Scientist: A leucine on a strand of Desulfoluna 8-oxo-dGTP diphosphatase offers a hydrophobic patch among mostly polar neighbours, and a 76-residue minibinder is modelled against it.

The target sequence is MLTVAAALIRKEDKILVARHRPGTRHAGRWEFPGGKVEAGETPEEAIVREIQEELGILTTVSAFFGESIAHTETSDIRLLVFELAWDSGDLAPTDHDRIDWVRPEDLLSYDLLEPDQPIARQYMDREEPQAS

The starting binder is MTEEELRRLLESMSMAEGRAYMLALVEEMKKSKDEEDRRYAKSLEILVKTMGNNEKTFRFLQREIIRLYQRLKARQ

How do they meet?

Colleague: The structures and binding effects here all come from computation, not from measurement. On binder helix 3, Tyr40, Ser43, Leu44 and Leu47 surround that leucine, target Leu58, while Ile46 lies against target Glu45 and Val48. On binder helix 4, Phe60 covers target Gln52 and Leu58, Thr57 hydrogen-bonds to target Gln52, and Glu64 to target Ser88. Each mutant is compared with the template, the best design so far, and every swap is in the binder.

Scientist: Summarise what T50S does to binding.

Colleague: Predicted binding is about the same, so the template stays. Thr50, on binder helix 3, only grazes target Glu41 and Arg49, while serine rests against Arg49. The threonine methyl seems to matter little.

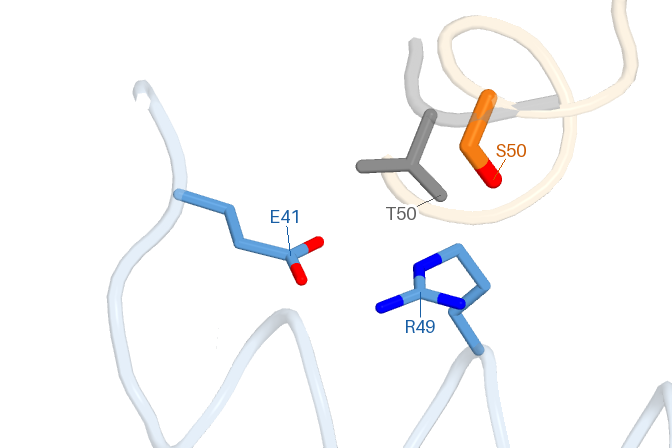
T50S is shown near target Glu41 and Arg49, with the old side chain gray, the new one orange and target residues blue. Only one of the repeated predictions is pictured each time, with dashes for its possible hydrogen bonds; only those that persist from model to model count as bonds in the text.

Scientist: True or false: F60T+R67L makes a weaker binder.

Colleague: True, it is predicted to be weaker. On helix 4, the mutant gives up the ring covering target Gln52 and Leu58 and an arginine brushing target Ser88. It has no reliable docked position, so its contacts are unknown, though threonine may be too small to replace the ring.

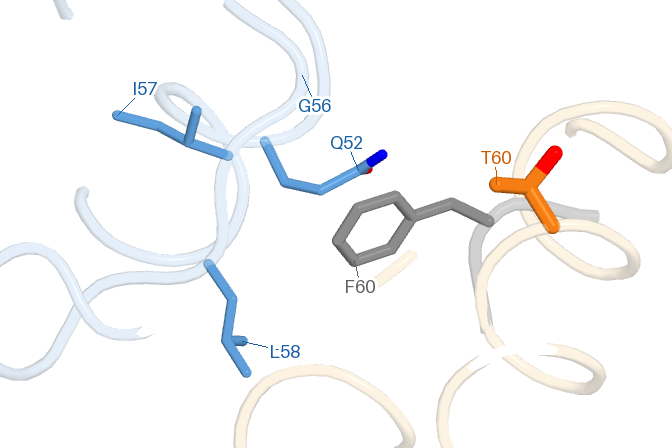
F60T is overlaid on the template's pose beside target Gln52, Gly56, Ile57 and Leu58.

Scientist: What would you expect F60W to do to binding strength, if anything?

Colleague: Probably next to nothing, and the template keeps Phe60. Tryptophan holds on to target Gln52 and trades Leu58 for Gly56, while binder Tyr40 picks up target Ser88. A larger ring appears to fit without a net benefit.

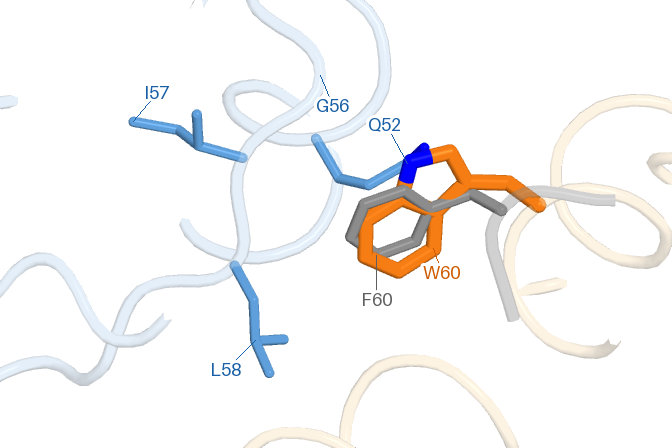
F60W is shown with target Gln52, Gly56, Ile57 and Leu58.

Scientist: Is R39S+Y40F+F60R expected to enhance or reduce affinity?

Colleague: It is expected to reduce it. In the template, Arg39 skims target Thr60 and Ala85, and both aromatic residues lean on target Leu58. The mutant cannot be placed with confidence. A charged arginine may suit that leucine poorly, but the three swaps are not separated.

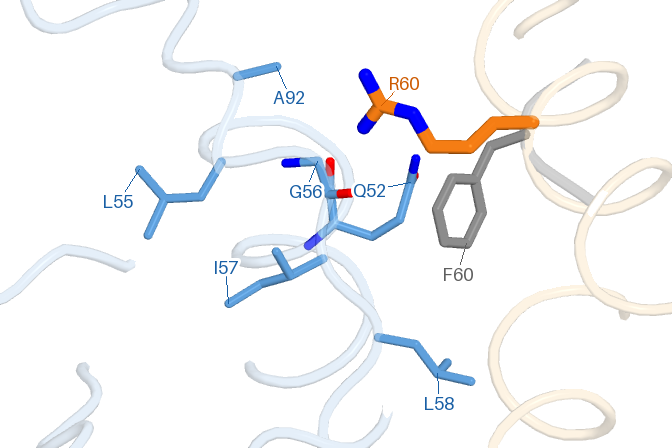
F60R is overlaid on the template's pose near target Gln52, Gly56, Ile57 and Leu58.

Scientist: State how F60Y alters the interaction.

Colleague: The predicted interaction is diminished. Tyrosine adds only a hydroxyl to the ring that lay on target Gln52 and Leu58. That group may be costly to bury, though there is no trustworthy pose to confirm it.

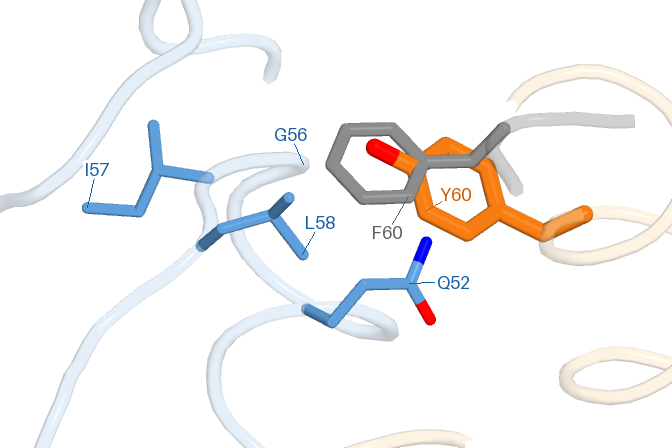
F60Y appears beside target Gln52, Gly56, Ile57 and Leu58.

Scientist: Sum up the consequence of Y40I.

Colleague: Greatly enhanced binding is predicted, and this becomes the template. Tyr40 leaned on target Leu58, whereas isoleucine sits against target Asp87. Binder Thr50 gains target Arg49, and binder Phe60 gains target Ile57. However, binder Ser43 and Leu47 leave target Leu58, binder Thr57 loses its hydrogen bond, and binder Glu36 nears the like charge of Asp87. The compact side chain may let helix 3 settle better, but these mixed changes don't explain so large a gain.

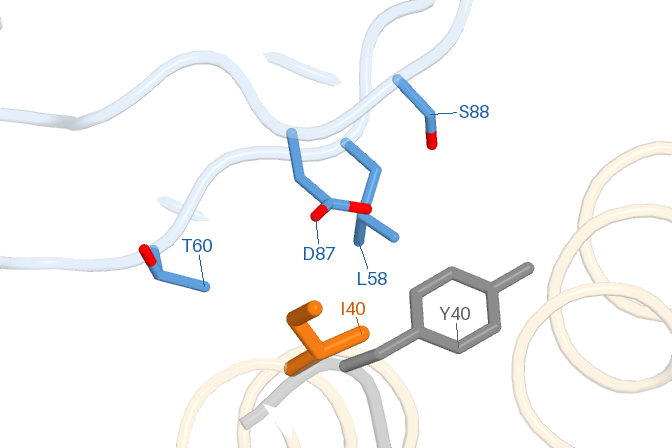
Y40I is shown with target Leu58, Thr60, Asp87 and Ser88.

Scientist: True or false: R7K+R67E weakens binding.

Colleague: True, it is computed to be far weaker. In this template, Arg67 forms a salt bridge with target Asp87 and a hydrogen bond with target Ser88. Glutamate makes neither and brings a negative charge toward an acidic spot, which probably outweighs binder Thr57 regaining its bond. Position 7, on binder helix 1, has no lasting target contact either way.

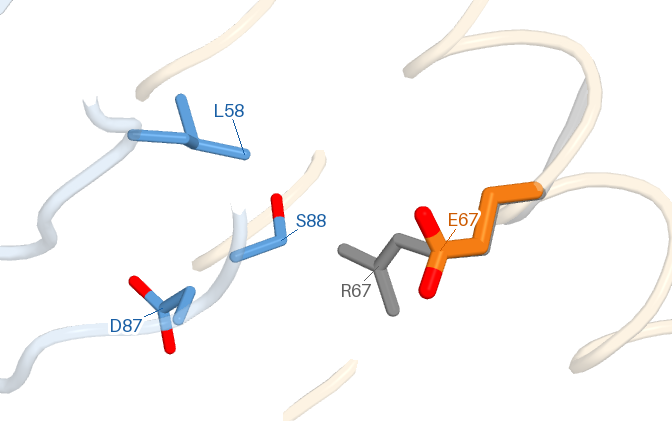
R67E is shown near target Leu58, Asp87 and Ser88.

Scientist: What would you expect from T50S+I66P?

Colleague: Probably stronger binding, and both swaps enter the template. Ser50 touches target Arg49 more lightly than threonine did, and position 66, on binder helix 4, stays off the target. Binder Thr57 bonds to target Gln52 again, binder Phe60 reaches target Gly56, and binder Glu64 withdraws from target Leu58 and the like-charged Asp87. Proline usually disturbs helices and might reshape this one. T50S alone was neutral earlier, but no mutant isolates the proline.

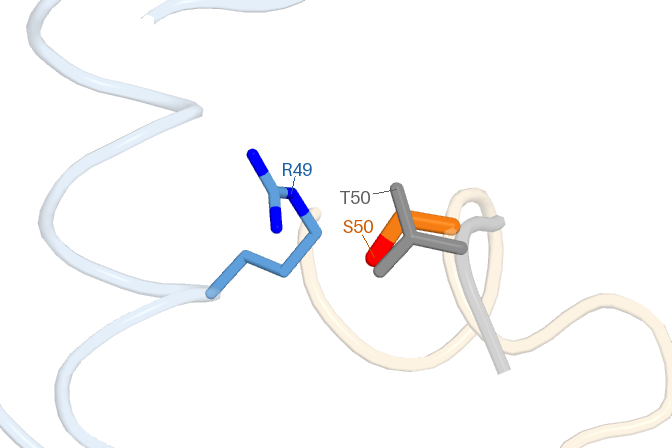
T50S is shown beside target Arg49.

Scientist: Should S43Y raise or lower affinity?

Colleague: It is expected to lower it sharply. Ser43, on binder helix 3, hydrogen-bonds to the backbone of target Thr59. Tyrosine bonds to the backbone of target Val61 instead and presses on target Val48, Thr60 and Val61, while binder Ile46 loses Val48. Despite the added contacts, the bulky ring probably spoils the close approach of helix to strand.

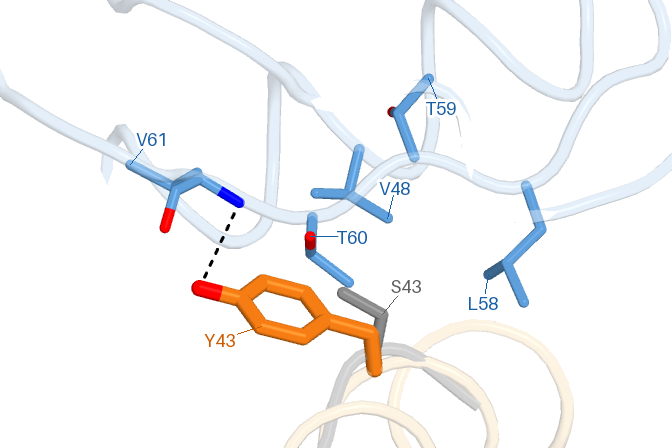
S43Y is shown among target Val48, Leu58, Thr59, Thr60 and Val61.

Scientist: How does I40M+L44Q alter the interaction?

Colleague: The modelled interaction is greatly diminished. Methionine still meets target Asp87, glutamine still meets target Leu58, and binder Leu47 even regains that leucine, so the contacts alone don't explain it. A polar amide at binder position 44 may be a poor partner for leucine, and flexible methionine may cost more to hold still.

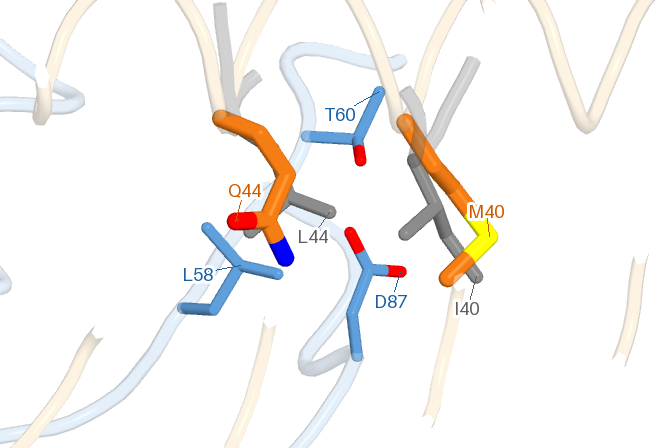
I40M+L44Q is shown with target Leu58, Thr60 and Asp87.

Scientist: Summarise the effect of I40Y+S43T.

Colleague: Much reduced binding is predicted. The template has Ile40 on target Asp87 and Ser43 bonded to target Thr59, but the mutant finds no dependable pose. Restoring tyrosine reverses a very favorable swap, which could be enough, so threonine's share is unknown.

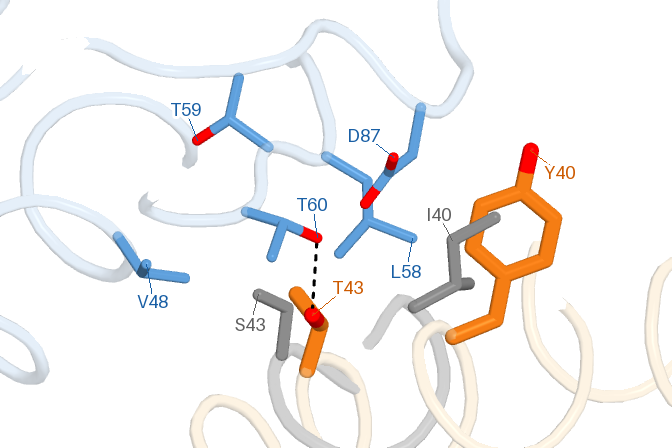
I40Y+S43T is shown near target Val48, Leu58, Thr59, Thr60 and Asp87.

Scientist: True or false: A16P+F60M gives a weaker binder.

Colleague: True, and by a wide predicted margin. Binder Phe60 spans target Gln52, Gly56, Ile57 and Leu58, while methionine keeps only Gln52. A thin chain probably cannot cover what a flat ring does. Position 16 makes no stable target contact before or after, though proline could unsettle binder helix 2.

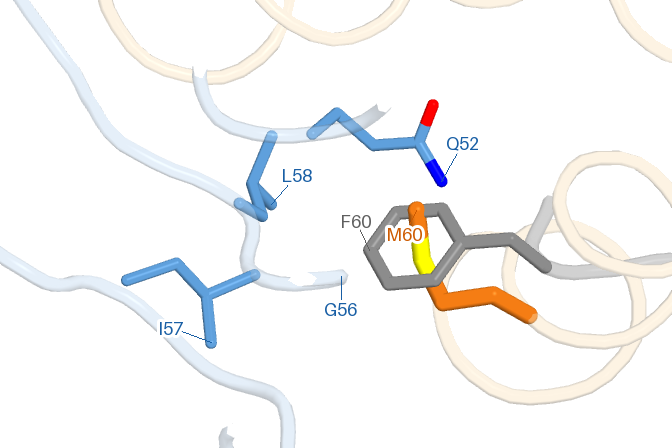
F60M is shown against target Gln52, Gly56, Ile57 and Leu58.

Scientist: What would K56R+E64Q+L68F do to binding strength?

Colleague: Probably increase it, and all three helix 4 swaps join the template. Leu68 rested on target Ser88, and phenylalanine reaches target Leu58 as well. Gln64 keeps glutamate's hydrogen bond to Ser88 without carrying a negative charge near target Asp87. Arg56 loses lysine's faint touch on target Thr94. Added packing and removed charge are both plausible causes, but neither is tested alone.

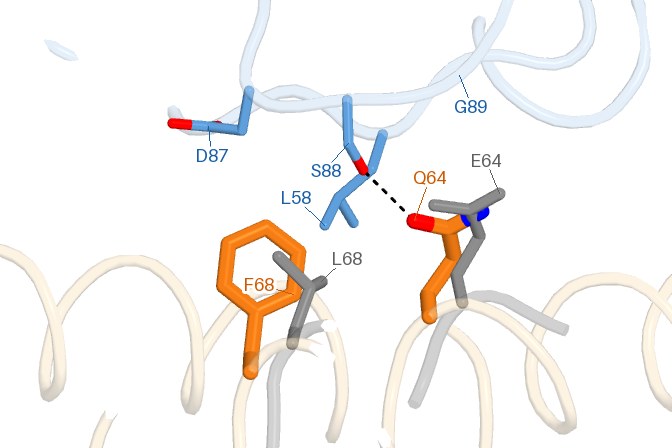
E64Q+L68F is shown with target Leu58, Asp87, Ser88 and Gly89.

Scientist: Is I40K+F68N expected to enhance or reduce affinity?

Colleague: It is expected to reduce it. Lys40 keeps isoleucine's contact with target Asp87 and adds a salt bridge, but Asn68 only brushes target Leu58 and Asp87, where the ring covered Leu58 and Ser88. Surface salt bridges often yield little, and this one may not repay the lost hydrophobic packing.

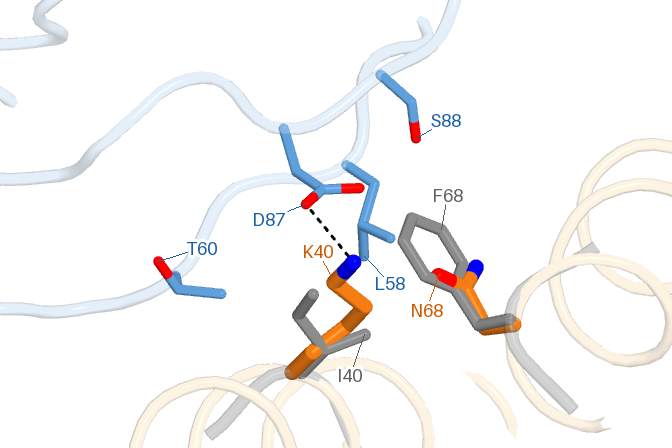
I40K+F68N is shown beside target Leu58, Thr60, Asp87 and Ser88.

Scientist: State how F60K+F68S changes the interaction.

Colleague: It is severely diminished in the prediction. Both helix 4 rings that lay on target Leu58 are gone, replaced by a charged chain and a small polar one. No convincing pose emerges, but losing so much nonpolar cover is a likely cause.

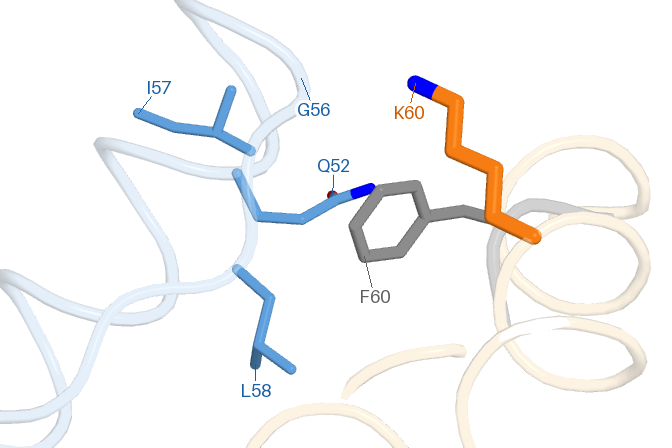
F60K appears with target Gln52, Gly56, Ile57 and Leu58.

Scientist: In brief, what follows from L47A+F68L?

Colleague: Far weaker predicted binding. Binder Leu47 nestles against Val48 and Gln52 on the target's helix, and alanine falls short of both. Leu68 only skims target Leu58 and Ser88, which phenylalanine covered. Binder Ser43 gains target Leu58 and binder Arg56 gains target Thr94, apparently too little to offset two shrunken side chains.

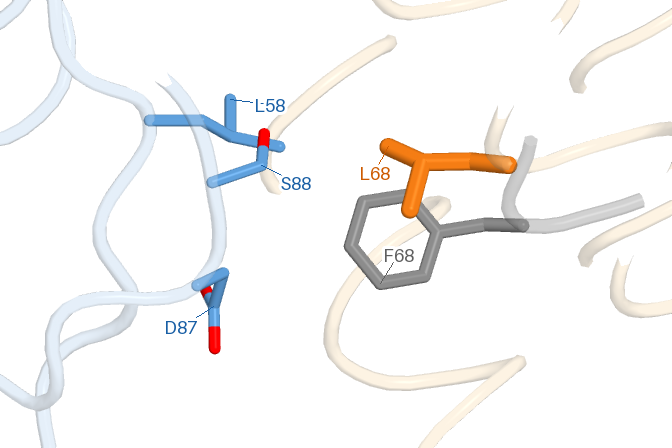
F68L is shown near target Leu58, Asp87 and Ser88.

Scientist: True or false: R39I+I46L+F60V weakens the binder's hold.

Colleague: True, the computed hold is much weaker. In the template, Arg39 lies on target Thr60, Ile46 on target Glu45 and Val48, and Phe60 across the patch around target Gly56. The mutant's placement is too uncertain to give new contacts. Losing the ring fits earlier results, though the other swaps may contribute.

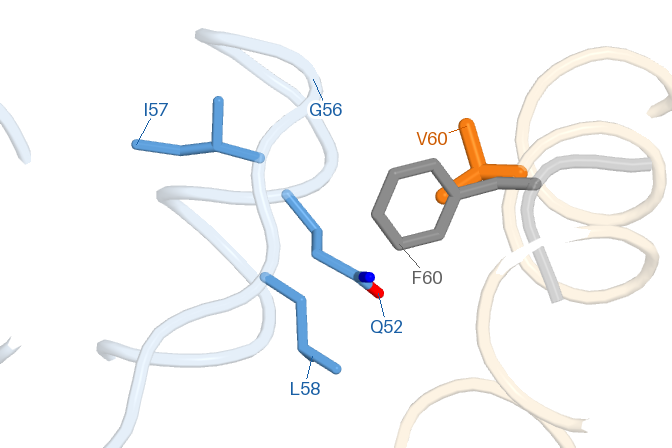
F60V is shown beside target Gln52, Gly56, Ile57 and Leu58.

Scientist: What do you expect I40V+F60L+F68H to do to binding?

Colleague: Probably weaken it, so the template stands. Val40 meets target Thr60 instead of Asp87, and Leu60 keeps only target Ile57 from the ring's footprint. His68 exchanges packing on target Leu58 and Ser88 for a hydrogen bond to Asp87. Binder Arg56 bonds to the backbone of target Ala92 and binder Gln64 meets target Leu58, but these gains seem not to replace the two phenyl rings.

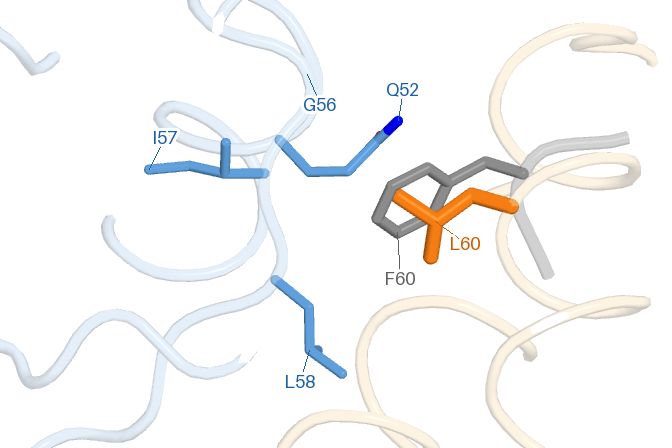
F60L is shown with target Gln52, Gly56, Ile57 and Leu58.

Scientist: Which design comes out best overall?

Colleague: The one carrying Y40I+T50S+K56R+E64Q+I66P+L68F. It is predicted to bind far better than the start, and its interface is modelled with confidence.

Its sequence is MTEEELRRLLESMSMAEGRAYMLALVEEMKKSKDEEDRRIAKSLEILVKSMGNNERTFRFLQRQIPRFYQRLKARQ

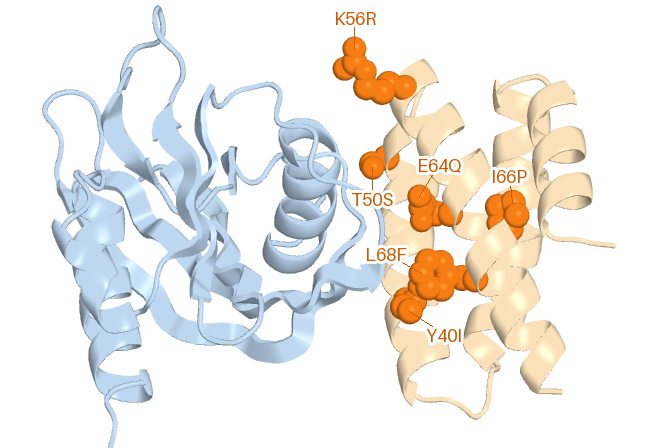
The whole final complex is shown with the target pale blue, the binder pale orange and the side chains that differ from the start as orange spheres.

Scientist: So what does this target want from a binder?

Colleague: The predictions favor hydrophobic cover around target Leu58, supplied by binder Leu44, Phe60 and Phe68, with binder Ile46 and Leu47 against the target's helix. Binder position 60 prefers a largely nonpolar aromatic ring: tryptophan roughly matches phenylalanine, while tyrosine does worse. At binder position 40, isoleucine in place of tyrosine is the clearest single gain.

Around that core, they favor a small binder Ser43 reaching the backbone of target Thr59, and neutral hydrogen-bonding partners for target Gln52 and Ser88, here binder Thr57 and Gln64. They argue against bulk at binder position 43. They also disfavor an acid at 67 near target Asp87, polar replacements at 44 or 68, and smaller side chains at 47, 60 or 68, though those lessons rest on mutants with several swaps at once.